The DUF1788 domain-containing protein from Bacteroidales poses a problem of mixed chemistry. At the site considered here, aromatic and aliphatic side chains lie among acidic ones, so a binder must cover nonpolar surface while leaving the carboxylates with water or another polar partner.

Target sequence: MQLYEQKFEEALAYLSRPDILNPTGDRPICYVNYDVEDAMEVYRMIPLHLIPKAKFHGFADVKVLSIGKMLQDYIHNHEYYDEVWVDEENEFDLYESIRQEIQDNSVIARAILAVQQEMMTTAHPLLILKDLELLHPYDKIGRIEQLIYNKIDLPILILYPGNAQGIARTFLNIYPMDGSYRSKNF

The starting design is a helical minibinder of 87 residues that meets the target mainly through its first and third helices.

Starting sequence: GDEEREALRAFAELFGISLISLFYLFGGDDDDDDLEEDLERLRAIQRKFEKNAAKAKNEKELERAMFRFNKDLLKLFKRIRERRERR

All structures and outcomes here are computed predictions, and none is measured in a laboratory. Each variant is made from the best design so far, the incumbent, and compared with it.

## Variant 1: F26L and K78I

The binder's F26, in a loop, rests against target H76. Its K78, in helix 3, touches target Y81 and V86 and forms a salt bridge with D82. After F26L and K78I, the predicted affinity is far lower, and the starting design stays. The variant has no reliable pose, so its contacts are unknown. Losing the aromatic ring or the salt bridge could be responsible.

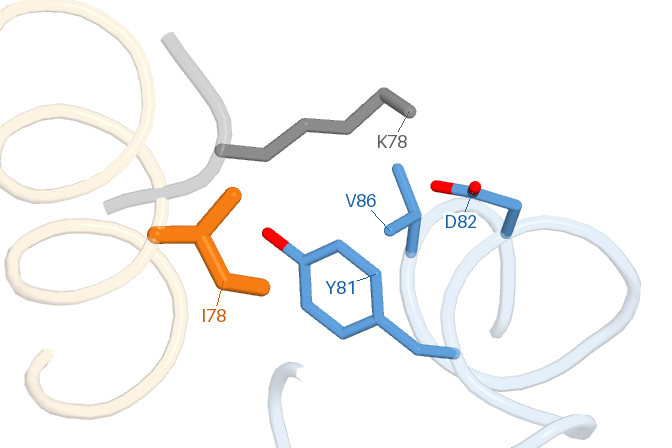
K78I, with the old side chain in gray, the new one in orange, and target Y81, D82 and V86 in blue. These views use one predicted model apiece and draw its polar contacts as dashes; the text follows the consensus of the predictions, so the two can differ.

## Variant 2: F26H, R68G and K78I

K78I returns with F26H and R68G, the last removing a helix 3 arginine that pairs with target E91. With these mutations, predicted binding suffers greatly, and they are discarded. Again the binder cannot be placed with confidence. Giving up salt bridges to target E91 and D82 is a plausible cost, and glycine may also loosen the helix.

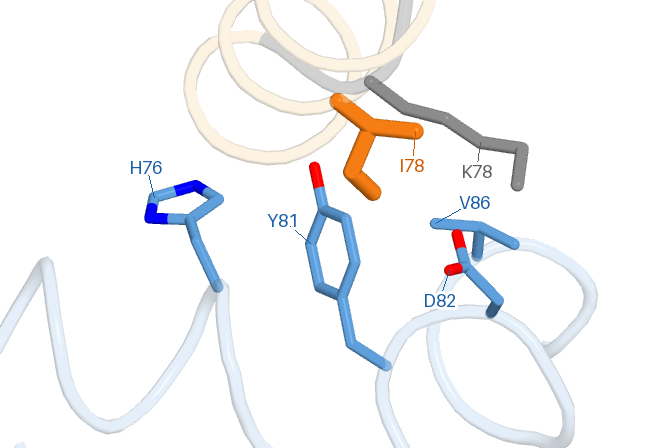
K78I beside target H76, Y81, D82 and V86, with the variant laid onto the earlier design's pose.

## Variant 3: S18A and F77L

In helix 1, binder S18 hydrogen-bonds to target E133 and touches L134. In helix 3, binder F77 lies against target H76. Relative to the incumbent, S18A and F77L sharply weaken the modelled association and are dropped. No dependable complex emerges. Alanine has no hydroxyl to offer target E133, which may matter, but its effect cannot be separated from that of F77L.

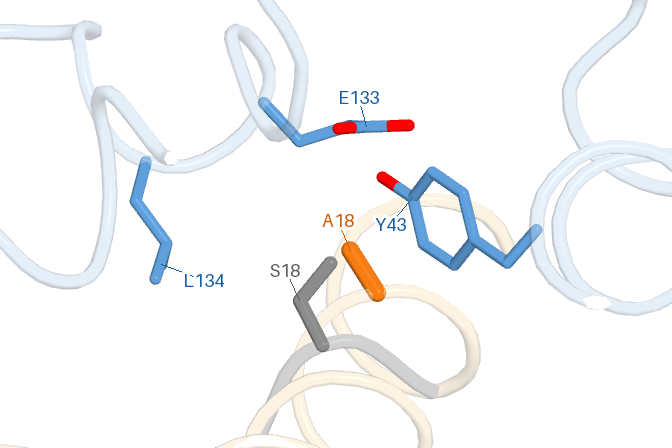
S18A with target Y43, E133 and L134.

## Variant 4: L8A, F11R and K75Q

Binder F11, in helix 1, sits against target H136, L172 and I174. Nearby binder L8 only grazes target I174, as K75 in helix 3 does target V86 and E89. After L8A, F11R and K75Q, the computed affinity is much lower, and the incumbent stands. Without a trustworthy pose, one can only suspect that arginine's charge is unwelcome on a largely nonpolar patch.

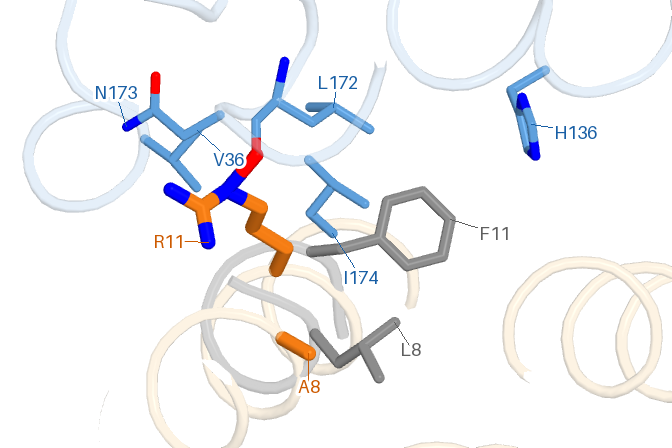
F11R and L8A with target V36, H136, L172, N173 and I174.

## Variant 5: L8F, R68Y and R81E

This variant enlarges the binder's peripheral L8 and replaces two helix 3 arginines. R68 pairs with target E91, while R81 pairs with target D82, touches Y81 and hydrogen-bonds to the H76 backbone. Binding is predicted to suffer severely, so nothing is kept. The pose is uncertain, but both salt bridges are forfeited, and the new glutamate would probably repel target D82.

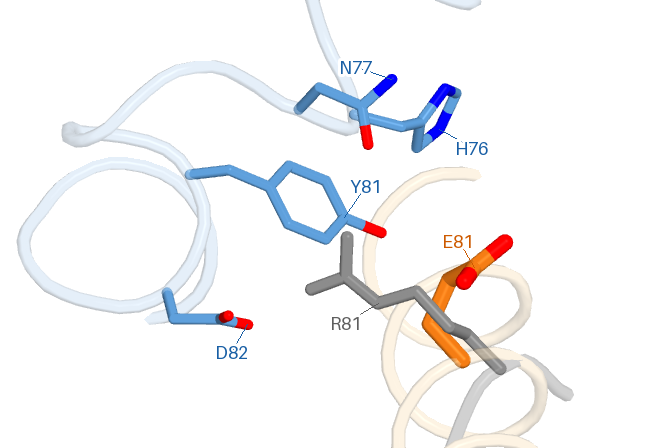
R81E near target H76, N77, Y81 and D82, with the variant superimposed on the earlier design's pose.

## Variant 6: F67L and F77H

Both phenylalanines belong to the binder's helix 3, where F67 contacts target E91, F92, Y95 and P137, and F77 contacts target H76. Relative to the incumbent, F67L and F77H strengthen the predicted association, and this variant becomes the incumbent.

L67 reaches the same target residues with a smaller side chain. H77 still lies against target H76 and now hydrogen-bonds to it. An imidazole can both pack and make polar contacts, which may explain the gain, although neither mutation is tested alone.

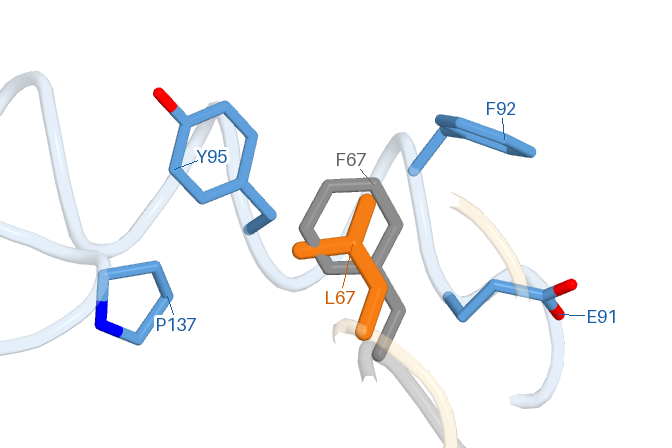
F67L among target E91, F92, Y95 and P137.

## Variant 7: F15W, F26L and R68E

In the new incumbent, F15 of helix 1 covers target E133 and L134, loop residue F26 touches target K69, and R68 pairs with target E91. After F15W, F26L and R68E, the expected affinity is far lower, and the variant is rejected.

W15 keeps only target L134, L26 and E68 hardly reach their former partners, and binder L74 loses target W85. Reversing the charge beside target E91 is a likely cost, and tryptophan may fit poorly as well.

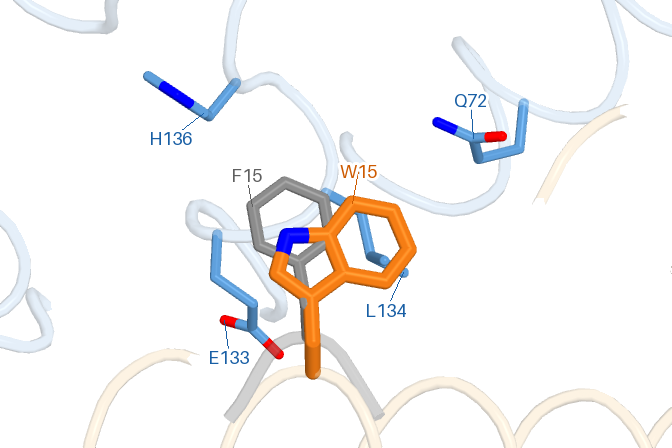
F15W with target Q72, E133, L134 and H136.

## Variant 8: S18A, E59M and K71E

The incumbent's S18 hydrogen-bonds to target Y43 and E133. In helix 3, E59 has no lasting partner, while K71 bonds to the backbone of target E89 and touches L94. With S18A, E59M and K71E, modelled binding suffers heavily, and none is retained. No convincing pose is found. S18A has now appeared in two large losses, but placing glutamate near an acidic target loop could equally explain this one.

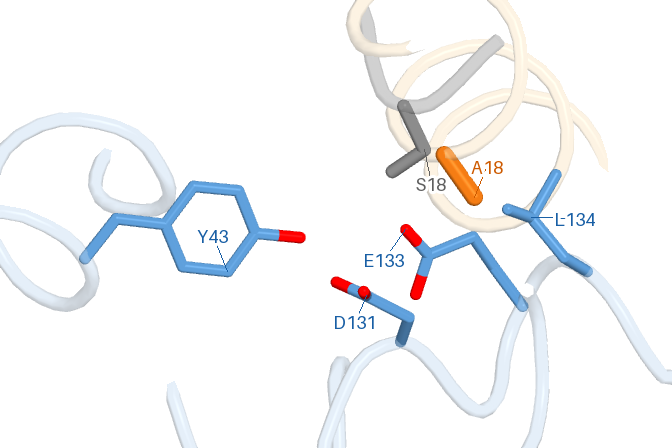
S18A near target Y43, D131, E133 and L134, with the variant laid onto the earlier design's pose.

## Variant 9: F11V, R64W and H77T

Binder F11 now contacts target H136 and F171, R64 in helix 3 contacts target E91 and F92, and H77 bonds to target H76. Relative to the incumbent, F11V, R64W and H77T weaken the computed association and are set aside.

V11 loses steady contact, and W64 only brushes target E91. T77 preserves both the packing and the hydrogen bond, so the loss more probably comes from binder position 11 or 64.

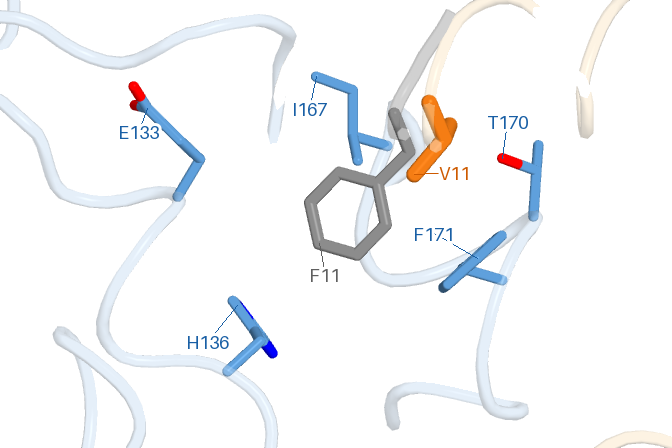
F11V with target E133, H136, I167, T170 and F171.

## Variant 10: F15Y and K75R

F15Y adds a hydroxyl to the binder ring over target E133 and L134, and K75R replaces a lysine that scarcely reaches target V86 and E89. After these mutations, the predicted affinity is about the same, and the incumbent remains.

Y15 hydrogen-bonds to target Q72. R75 bonds to the backbone of target V86 and E88 and pairs with E89. Binder H77 gains a bond to target Y81, while binder L74 loses target W85. The new polar contacts may merely repay the lost packing and the cost of displacing water.

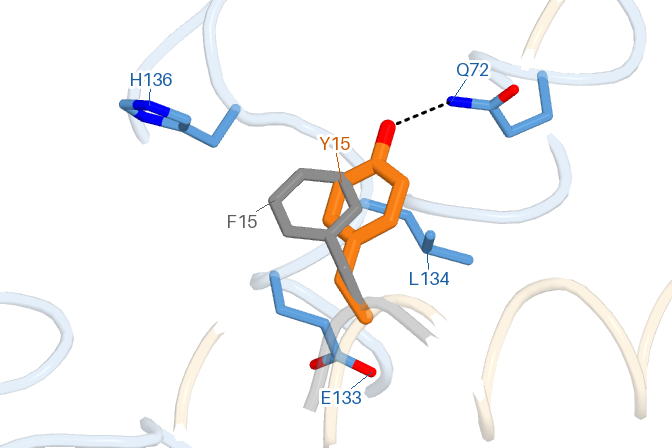
F15Y with target Q72, E133, L134 and H136.

## Variant 11: F15H, E59P and R64P

Histidine replaces the binder phenylalanine over target E133 and L134. Prolines enter helix 3 at the unengaged E59 and at R64, which touches target E91 and F92. Here predicted binding suffers, and the mutations are dropped.

H15 keeps only target L134, P59 meets target I174, and P64 just grazes target E91. Binder L67 also loses target P137. Proline lacks the amide hydrogen that a helix uses, so distortion of helix 3 may contribute.

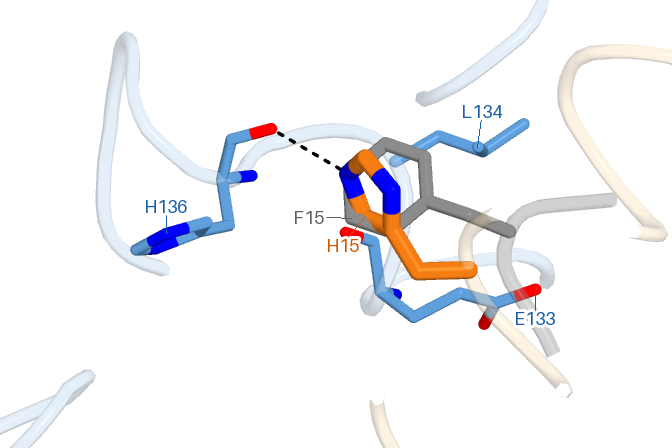
F15H with target E133, L134 and H136.

## Variant 12: F15T, L19V and F26H

Three binder side chains shrink: F15 over target E133 and L134, L19 of helix 1 at the edge of target L134, and F26 against target K69. Relative to the incumbent, the modelled association is essentially unaltered, and the variant is not adopted.

None of the new residues holds a steady contact, the pose shifts, and binder L67 loses target P137. The contacts do not explain this tolerance, but it shows that neither phenylalanine is indispensable in the predictions.

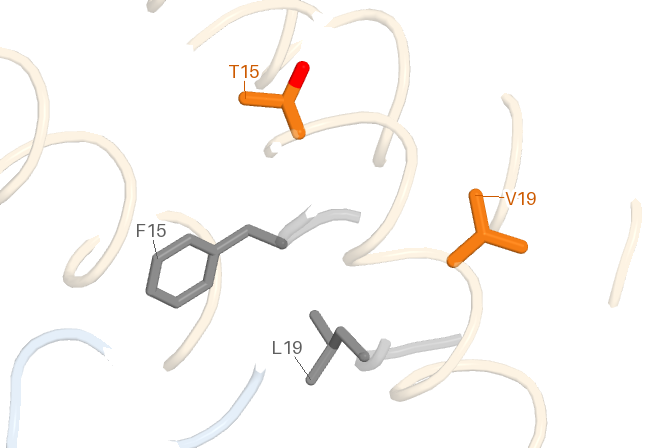
F15T and L19V, with the old binder laid onto the new pose and no target residue close enough to draw.

## Variant 13: S18T, E59I and K78M

Binder S18 bonds to target Y43 and E133, binder E59 has no regular contact, and binder K78 pairs with target D82. After S18T, E59I and K78M, the computed affinity is lower, and the incumbent holds.

T18 keeps the bond to target E133 but loses Y43, and I59 remains unengaged. M78 preserves the contacts with target Y81 and V86 but offers D82 nothing. As with isoleucine at this position, leaving that carboxylate short of a partner may be costly, though threonine could share the blame.

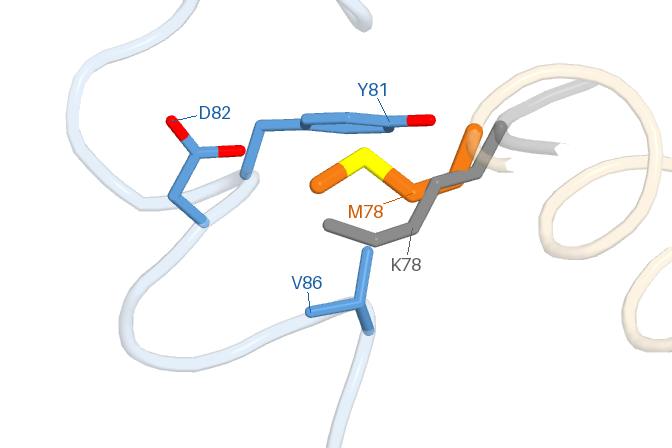
K78M with target Y81, D82 and V86.

## Variant 14: F15Y, M66I and K78H

F15Y returns over target E133 and L134. It comes with M66I, at a helix 3 position against target H136, and K78H, which replaces the lysine paired with target D82. With this combination, predicted binding improves greatly, and all three mutations pass into a new incumbent.

Y15 keeps its packing and adds target H136, hydrogen-bonding to its backbone. I66 also touches H136. H78 retains target Y81 and V86 and hydrogen-bonds to D82, suggesting that a polar partner can stand in for the salt bridge. Elsewhere, binder F23 gains target Q72 and H76, binder N70 bonds to target Y138, and binder F11 leaves target H136.

Because F15Y brings no net gain in variant 10, where it bonds to target Q72, any benefit from it probably depends on the accompanying mutations.

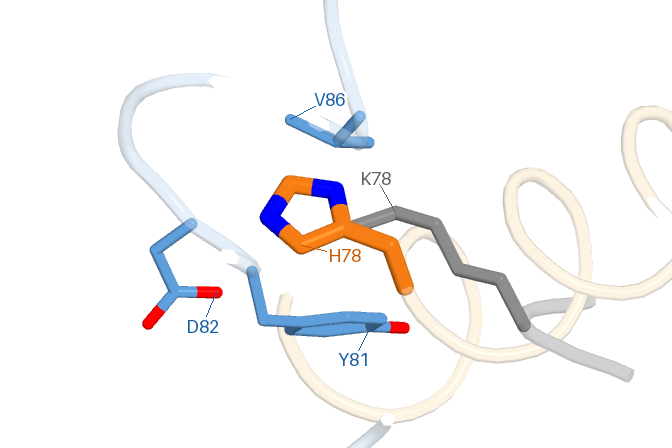
K78H with target Y81, D82 and V86.

## Variant 15: Y15F and F23H

Both mutations fall in the binder's helix 1, where Y15 bonds to the backbone of target H136 and F23 lies against target Q72 and H76. Relative to the incumbent, Y15F and F23H greatly weaken the predicted association, and neither is kept.

F15 retains the packing without the hydrogen bond, and H23 makes no steady contact. Binder L22, N70 and L74 lose target G68, Y138 and W85, respectively, while binder F11, R64 and N70 gain target H136, E91 and P137. The missing hydroxyl, the lost packing at position 23, or both may underlie the decline.

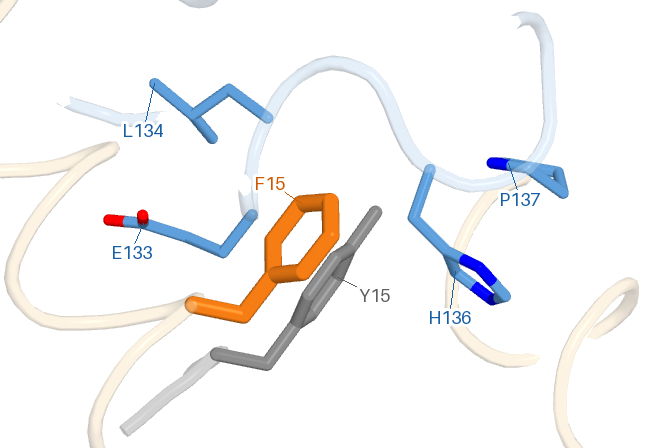
Y15F with target E133, L134, H136 and P137.

## What the target favors

The best design is variant 14, which carries F15Y, M66I, F67L, F77H and K78H and is predicted to bind far better than the start.

Final sequence: GDEEREALRAFAELYGISLISLFYLFGGDDDDDDLEEDLERLRAIQRKFEKNAAKAKNEKELERAILRFNKDLLKLHHRIRERRERR

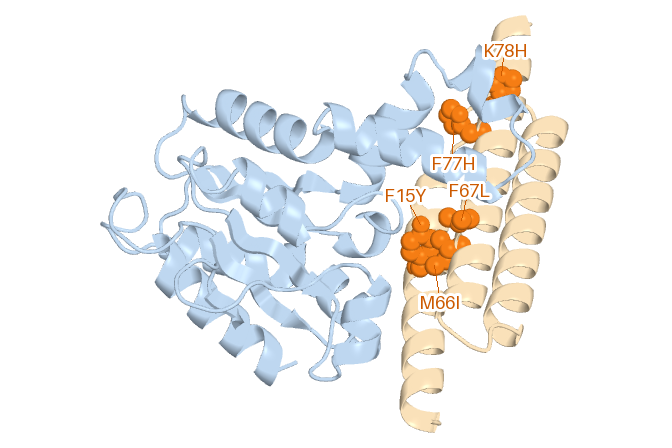
The final complex, with the target in pale blue, the binder in pale orange and the side chains that differ from the start as orange spheres.

Two binder helices carry this confidently predicted interface. Since every variant combines mutations, the preferences at single positions remain inferences.

On helix 1, the predictions favor nonpolar side chains at 10, 14 and 17 against the target helix spanning V36 to M40, and at 19 and 22 around target L134. Phenylalanine suits position 11, by target F171, and position 23, by target Q72 and H76. Within this packing, hydroxyls on binder S18 and Y15 serve target E133 and the H136 backbone.

On helix 3, they favor aliphatic residues at 66, 67 and 74, against target rings including H136, F92 and W85. Positive side chains at 68, 71, 75 and 81 meet target E91, E89 and D82. Histidines at 77 and 78 combine packing with hydrogen bonds to target H76, Y81 and D82, and binder N70 bonds to target Y138.

The predictions disfavor combinations that put acids at binder positions 68, 71 or 81, remove the hydroxyl at 18, leave position 78 nonpolar, replace the phenylalanine at 11 or 23, or introduce proline into helix 3.